User: What is the starting design, and how does it sit on its target?

Reply: It is a nanobody against the carrier domain of the non-reducing polyketide synthase AusA from Penicillium brasilianum. Which sequences do you have?

User: Target: SSNGDDLRTVQAMLSELLGIPTSEIPASASLADVGVDSLMNTEVLSEIKNRFQVVITKSELTAIEDVGALVQRIFPGR

Starting nanobody: QVQLQESGGGLVQAGGSLRLSCAASGRIRRFFEMGWYRQAPGKERELVATIKIGGSTNYADSVRGRFTIARDNAKNTVYLQMNSLNPEDTAVYYCNAMRYNFRYGTFDEYWGQGTQVTVSS

Predicted starting complex, target first:
């Protein structure tokens, strides 16, 4: 798989949405630390659906520990 | 557009405390970094404290240990708790916020109008 491309794609989405540089969004960063909290959940989930055609529930998003886990949820390996 | 509105300034005796607040209004929901700068008469504007969206802080040496910066991302608000104030802290305090623009690879920077803090001896 092209895990590096998948990570960069998710980082770009988060950077555009949250207004932070991609260098501040490593795979190990928690979603809360990059600014994805309960108030942002709806907008984040809507953007994921629009860009990737993946539906993630609020409870699933809350259970995702970091950016890398989010990437895997959006782009699961074969 | 974004507007930054400071509050909480005023006159206080040396040794006292003040808490400054700065609320951002407009369409921008999150800022990468928010902070406070100050400018005393006849001096250049200087950094006081900054805080990044993830909570990482930076303080000028002159205020370390006396001032505490905090942010409430839900309210788009940054606070500066100022303890053990002395006359050298007298200045106009300006709120600052920065947002990364991924499309252009640059930071958009925003400033408040300032709030006066006067510390009497």
């Amino acid at each position: 798989s092209s895990n590096g491309d998948d990570l960069r794609t998710v980082q770009a989405m988060l950077s555009e949405l949250l207004g932070i540089p991609t260098s501040e969004i490593p795979a190990s960063a928690s979603l809360a630390d990059v600014g994805v909290d309960s108030l942002m959940n709806t907008e984040v989930l809507s953007e994921i659906k629009n860009r990737f055609q993946v539906v993630i529930t609020k409870s699933e998003l809350t259970a995702i520990e970091d950016v890398g886990a989010l990437v895997q949820r959006i782009f699961p390996g074969r | 557009q974004v507007q930054l509105q400071e509050s909480g300034g005023g006159l206080v005796q040396a040794g006292g405390s003040l808490r400054l607040s700065c609320a951002a209004s407009g369409r921008i929901r999150r800022f990468f970094e928010m902070g406070w700068y100050r400018q005393a008469p006849g001096k250049e504007r200087e950094l006081v404290a900054t805080i990044k969206i993830g909570g990482s802080t930076n303080y000028a040496d002159s205020v370390r240990g006396r001032f505490t910066i905090a942010r409430d991302n839900a309210k788009n608000t940054v606070y500066l708790q100022m303890n053990s104030l002395n006359p050298e802290d007298t200045a106009v305090y300006y709120c600052n916020a920065m947002r990364y623009n991924f499309r252009y690879g640059t930071f958009d920077e925003y400033w408040g109008q300032g709030t006066q803090v006067t510390v009497s001896s």

Reply: All structures and binding effects here are computed predictions, not experimental observations. Numbering runs sequentially along each chain, with no antibody scheme.

In the binder's CDR1, R29 and R30 form salt bridges with target E43 and D37, while F32 lies against target I20, P21 and E24. In CDR2, I53 and G54 meet target D33 to G35. CDR3 residues R99, Y100, F102 and F107 cover target A12 and the stretch from S15 to T22, where a helix gives way to a loop. Each design is compared with the template, the best so far.

User: What do R30Q and Y100F do together?

Reply: Binder R30 touches target L18 and M40 besides pairing with D37. Y100 rests on target G19, I20 and P21, with a backbone-to-backbone hydrogen bond to G19. Predicted affinity stays about level, so the template stands. F100 keeps these contacts, suggesting that the hydroxyl is dispensable. Q30 gives up the salt bridge but bonds to the L18 backbone, while binder R99 loses its bond to target E16.

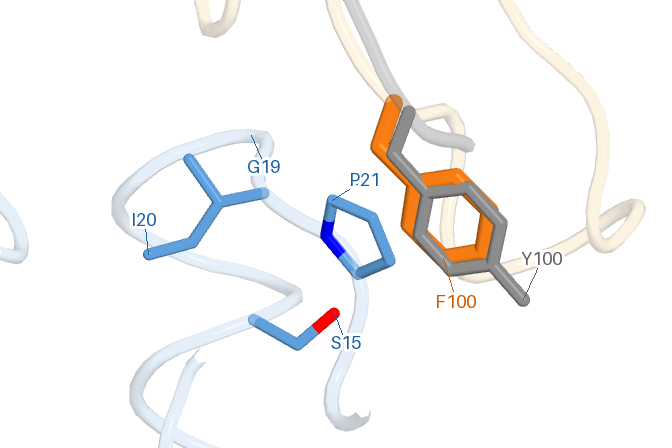
Y100F beside target S15, G19, I20 and P21, with the old side chain gray, the new one orange and target residues blue. The close-ups each come from a single predicted structure, whose polar contacts are dashed; the description keeps to bonds found in a majority of the models.

User: What about G54S with T106S?

Reply: Binder G54 shares a backbone hydrogen bond with target D33, and T106 has no consistent contact. The modelled interface is essentially unchanged, and neither edit is kept. S54 retains the bond and leans on D33, while S106 stays clear of the target. There seems to be room for a small side chain at 54.

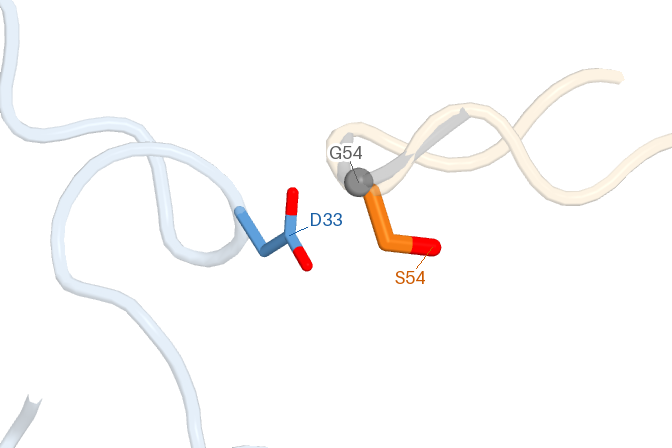
G54S next to target D33.

User: And Y100R alone?

Reply: This replaces the ring lying over target G19, I20 and P21. The design is predicted to bind far worse, and has no reliable placement on the target. A flexible, charged chain is probably a poor substitute for a flat ring on this largely nonpolar loop.

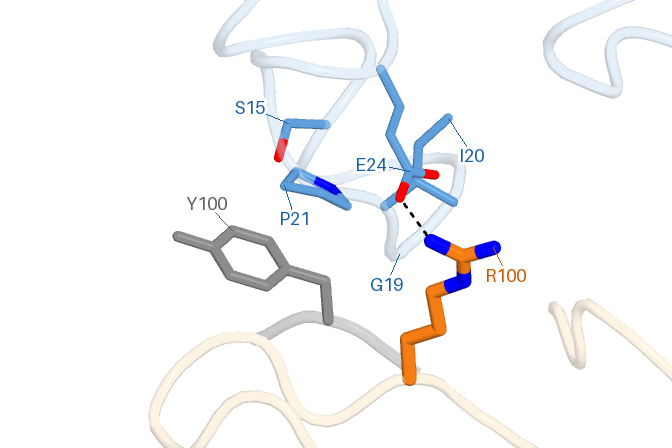
Y100R with target S15, G19, I20, P21 and E24.

User: What happens with R99S?

Reply: Binder R99 hydrogen-bonds to the backbone of target E16, L17 and L18 and touches G19. Predicted affinity falls sharply, and no dependable pose emerges. Backbone carbonyls at the end of a helix are natural partners for arginine, and serine is presumably too short to reach them.

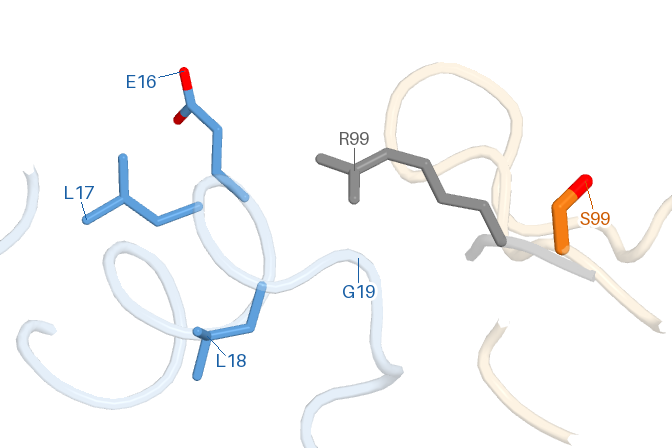
R99S with target E16, L17, L18 and G19.

User: How does I53F fare?

Reply: Binder I53 sits against target V34 and G35. The modelled interface improves, making this design the template. F53 keeps V34 and reaches I20 and E24, so the larger ring likely joins two nonpolar spots on the target. That apparently outweighs losing binder R29's salt bridge to E43 and R99's bond to L18.

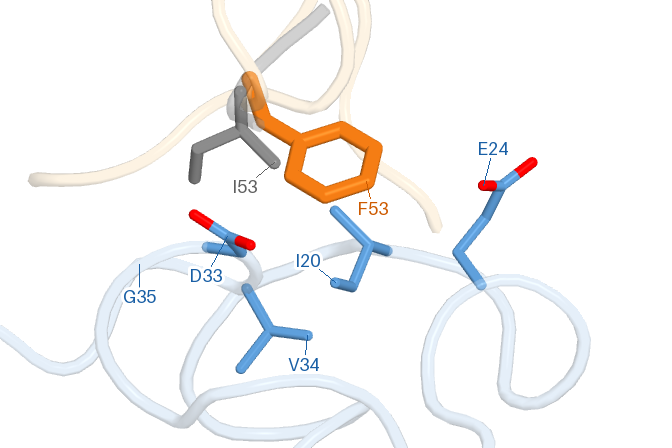
I53F among target I20, E24, D33, V34 and G35.

User: Suppose we combine R30M, F32W and F102W?

Reply: In the template, R30 contacts target L18, M40, D37 and the G35 backbone. F32 covers I20, P21 and E24, and F102 covers A12, S15, E16 and T22. The combination is expected to hurt badly and is set aside. M30 keeps only L18, W32 loses E24, and W102 loses E16 and T22. The missing charge or the bulkier rings could be responsible, but their effects cannot be separated.

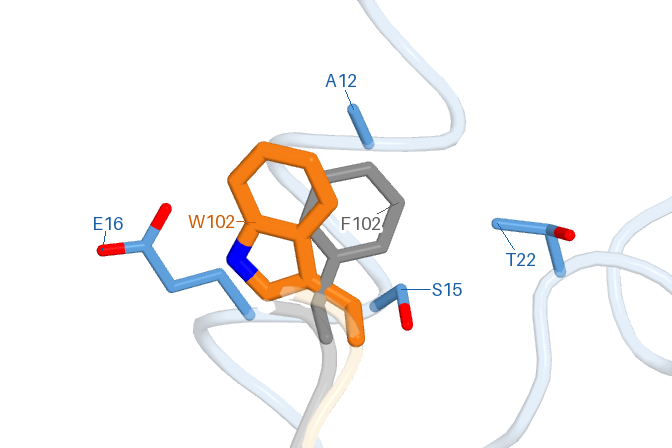
F102W with target A12, S15, E16 and T22.

User: What about F31L, F102Y and F107Y?

Reply: Binder F31 only grazes target L18, F102 lies along the helix around S15, and F107 rests on P21. By the model, this design is much less likely to bind. It finds no convincing pose, so there are no new contacts to show which edit matters.

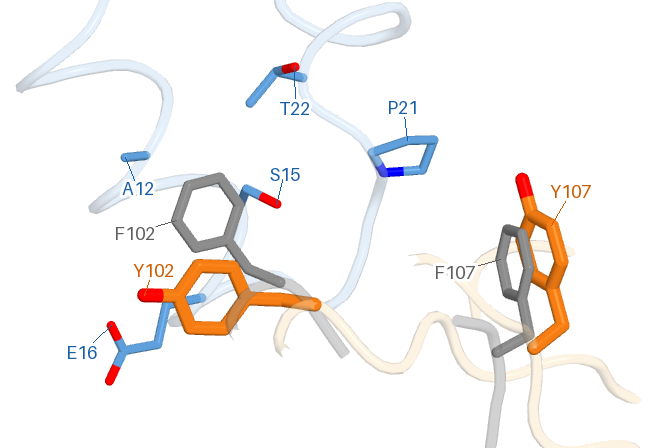
F102Y and F107Y with target A12, S15, E16, P21 and T22.

User: And F32Y with Y104R?

Reply: Binder F32 lies on target I20, P21 and E24, while Y104 has no lasting contact. The pair is predicted to bind better, and both edits enter the template. Y32 touches the same residues, and R104 still makes no stable contact. A hydroxyl could suit the acidic E24, but the contacts do not explain the gain or assign it to either edit.

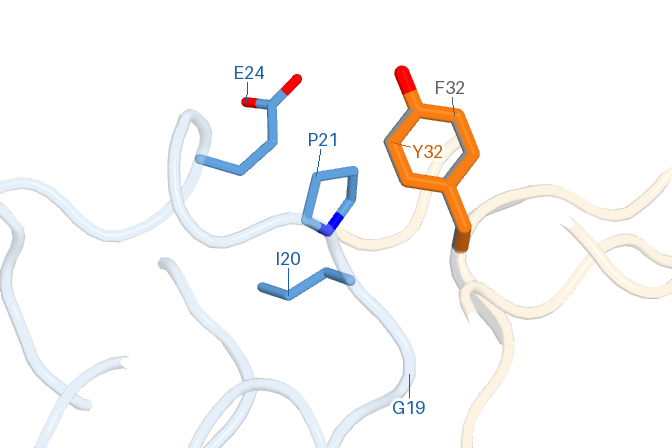
F32Y beside target G19, I20, P21 and E24.

User: What comes of Y100I with F102Y?

Reply: Binder Y100 covers target G19 to P21, and F102 touches A12, S15, E16 and T22. Predicted affinity drops steeply, with no trustworthy pose, so the template stays. Branched isoleucine may fit the loop less well than a flat ring, though this design does not isolate that edit.

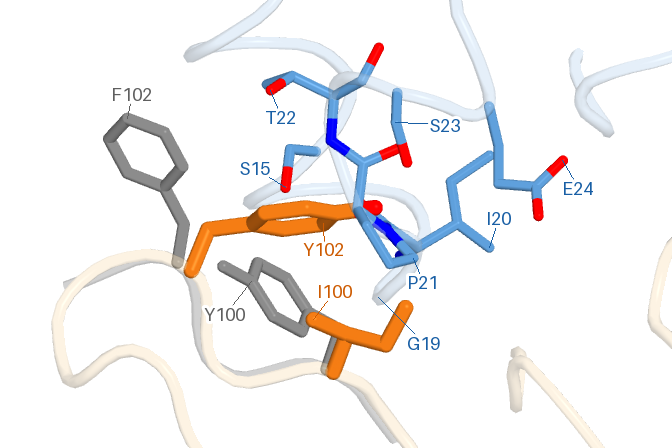
Y100I and F102Y overlaid on the template's pose, with target S15 and G19 through E24.

User: What does F107T do?

Reply: Binder F107 has a single partner, target P21. The modelled interface deteriorates greatly. T107 no longer holds that contact, binder F53 trades target E24 for G35, and a new salt bridge from binder K52 to E24 does not compensate. Aromatic rings stack well on proline, so this small contact may steady the surrounding interface.

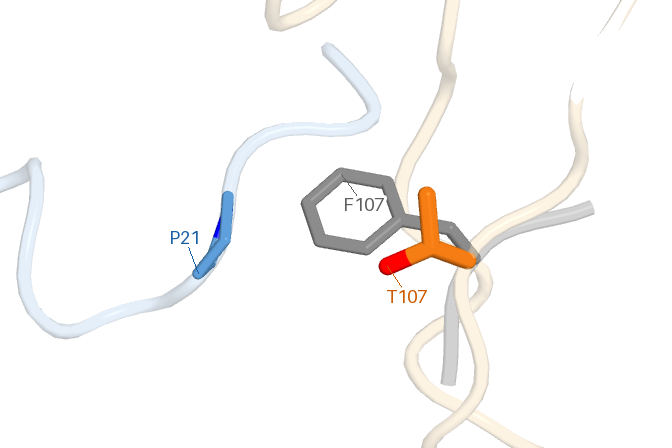
F107T near target P21.

User: And G54A with F107I?

Reply: By this template, binder G54 has no regular target contact, while F107 sits on P21. The design is predicted to bind much worse and is dropped. A54 touches target D33, but I107 misses P21. Binder F53 slips from I20 and E24 toward G35, and Y100 loses packing on G19. The resemblance to F107T suggests that a greasy side chain alone is insufficient at 107.

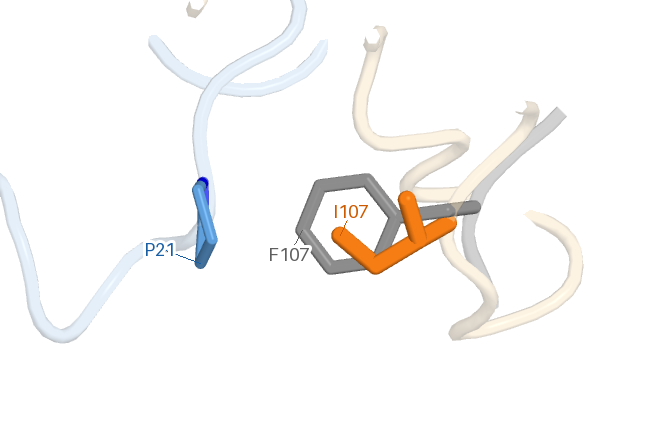
F107I near target P21.

User: How about F31L, F53S and Y100W?

Reply: Binder F31 brushes target L18, F53 spans I20, E24 and V34, and Y100 lies on G19 to P21. These edits are expected to hurt considerably, so none is kept. L31 makes no contact and S53 scarcely reaches I20. W100 still covers the loop and bonds to S15, but loses the backbone bond to G19. Binder R99 also loses its hold on E16, L17 and G19. Those losses plausibly outweigh new links from binder R29 to E43 and Y32 to E24.

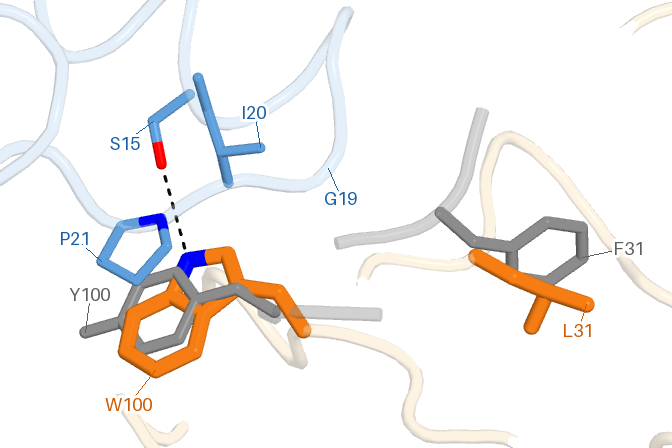
Y100W and F31L with target S15, G19, I20 and P21.

User: What if R99S comes with F102Q?

Reply: Binder R99 here bonds to the backbone of target E16 and L17, and F102 touches A12, S15, E16 and T22. Binding becomes far less likely by the model, leaving the template in place. S99 merely skims G19. Q102 bonds to S15 but loses T22, and binder R29 regains E43. Given its earlier result alone, R99S is probably enough to explain the decline.

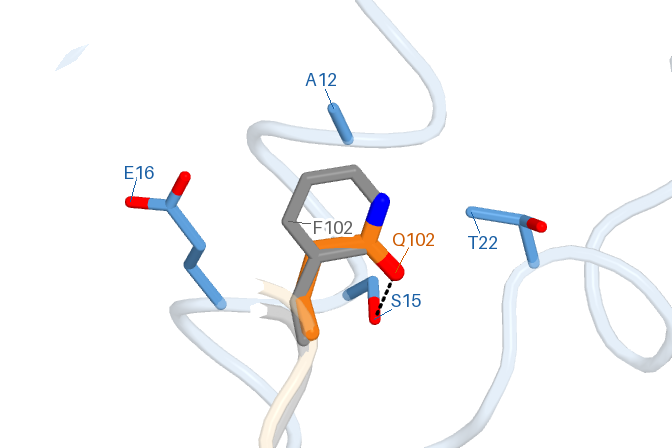
F102Q with target A12, S15, E16 and T22.

User: What about R29T, G54A and F102Y?

Reply: Neither R29 nor G54 holds the target steadily in the template, while F102 has its four partners from A12 to T22. Predicted affinity rises, and all three edits carry forward. T29 stays off the target, A54 lightly touches D33, and Y102 keeps the same four partners. Binder Y32 gains a hydrogen bond to E24, which may contribute. No single edit earns the credit, but the earlier setbacks containing G54A or F102Y likely owed more to their companion edits.

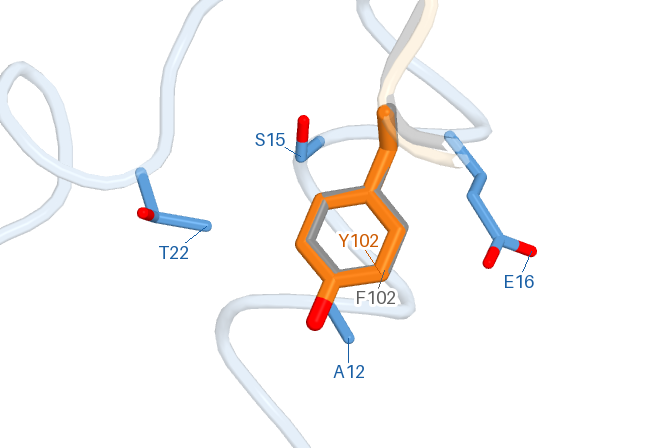
F102Y with target A12, S15, E16 and T22.

User: What does Y100S do?

Reply: Binder Y100 still lies on target G19, I20 and P21, with its backbone bond to G19. The edit is expected to hurt severely. S100 keeps the bond and the same neighbors, yet binder F53 moves off I20 and E24 toward G35. Serine covers much less surface, so the ring's size and shape probably matter beyond which residues it touches.

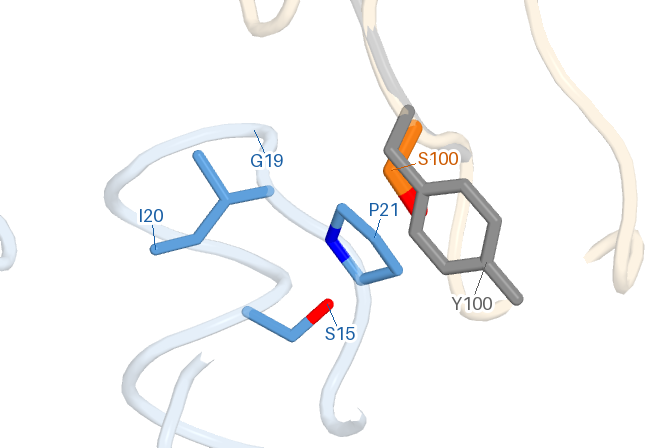
Y100S with target S15, G19, I20 and P21.

User: And R27G, R30G and R99I?

Reply: Binder R27 has no persistent contact. R30 engages target L18, G35, D37 and M40, while R99 bonds to the E16 backbone and touches G19. The design is predicted to bind far worse and is discarded. No credible pose appears, plausibly because neither glycine nor isoleucine can supply the side-chain bonds of the two contacting arginines.

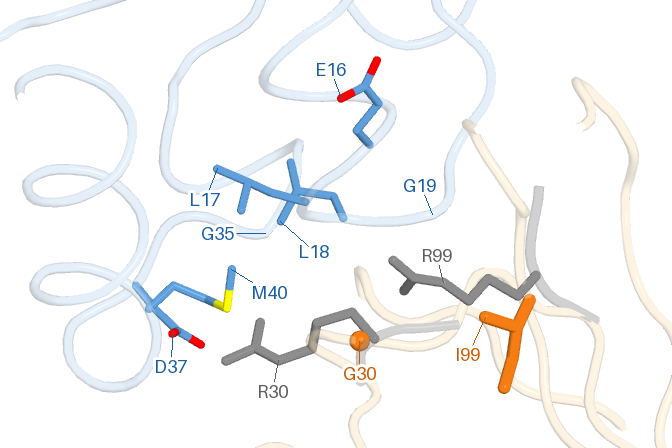
R30G and R99I overlaid on the template's pose, with target E16 through G19, G35, D37 and M40.

User: How do F31L, R99Y and R103E fare?

Reply: Binder F31 grazes target L18 and G19, and R99 holds the E16 backbone. R103 forms a salt bridge with E16, though it lies near the target's positive R51. The modelled interface deteriorates markedly, so the template stands. The pose shifts, and none of the new side chains keeps a contact. Binder Y102 gains a bond to E16, but R30 loses G35 and D37, and F53 loses I20. Removing R99 and placing a negative charge near E16 could both contribute.

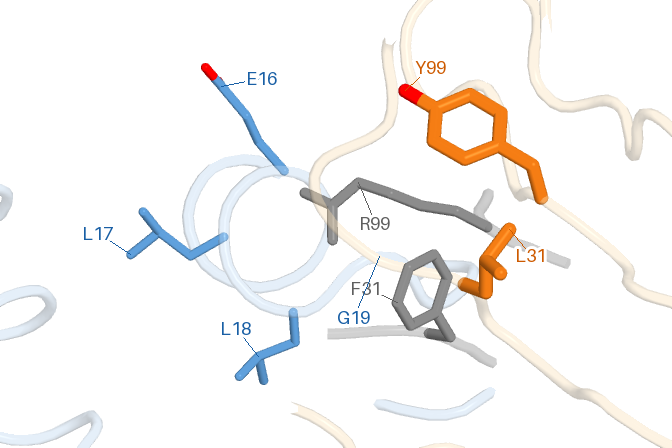
R99Y and F31L with target E16, L17, L18 and G19.

User: What about R30P, Y32F and Y100L?

Reply: Binder R30 reaches target L18, G35, D37 and M40. Y32 lies on I20 and P21 and bonds to E24, and Y100 covers G19 to P21. Predicted affinity falls a long way, no pose is secure, and the edits are dropped. They remove a charge, a hydroxyl and a ring at once, and proline may also distort CDR1, so the cause is unresolved.

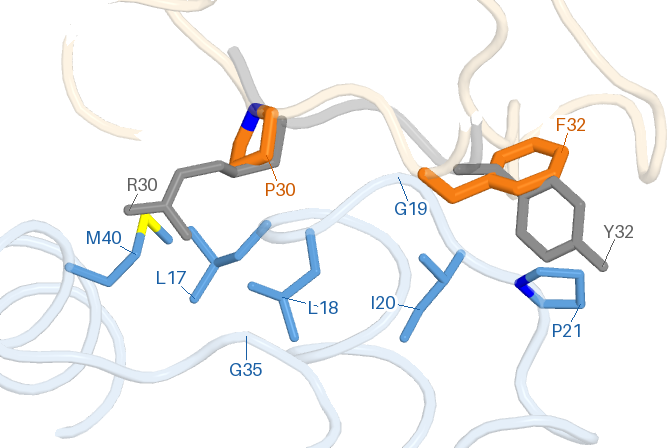
R30P and Y32F overlaid on the template's pose, with target L17 through P21, G35 and M40.

User: Which design comes out best overall?

Reply: The template carrying R29T, F32Y, I53F, G54A, F102Y and Y104R. It is predicted to bind far better than the start, with a confidently modelled interface.

Its sequence: QVQLQESGGGLVQAGGSLRLSCAASGRITRFYEMGWYRQAPGKERELVATIKFAGSTNYADSVRGRFTIARDNAKNTVYLQMNSLNPEDTAVYYCNAMRYNYRRGTFDEYWGQGTQVTVSS

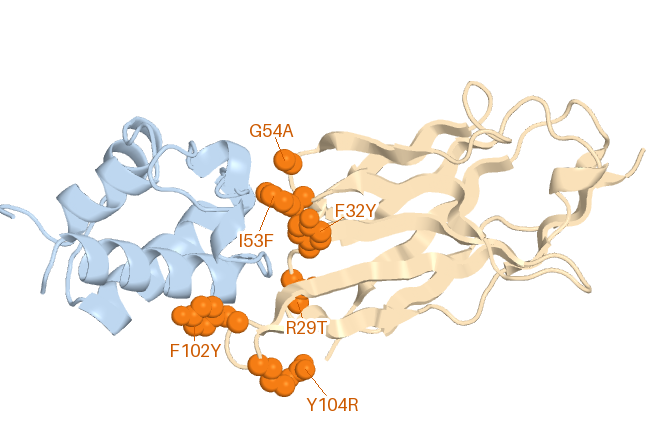
The whole final complex, with the target pale blue, the binder pale orange and side chains that differ from the start as orange spheres.

User: So what does this target want from a binder?

Reply: The predictions favor aromatic rings around the target's G19 to P21 loop: tyrosine or phenylalanine at binder 100, phenylalanine at 107 on P21, and phenylalanine at 53 spanning I20 and V34. They favor arginine at 99, reaching the target backbone at the helix end.

Support is less direct for binder Y32 bonding to target E24, Y102 along the A12 to E16 helix, and R103 pairing with E16, since these positions change only alongside others. Binder R30 suits target D37, although glutamine is tolerated alongside Y100F. Small residues fit at 54, and R29's salt bridge appears dispensable.

The predictions argue against replacing R99, putting small or charged residues at 100, or removing the ring at 107. New polar contacts elsewhere do not make up for those losses in these designs.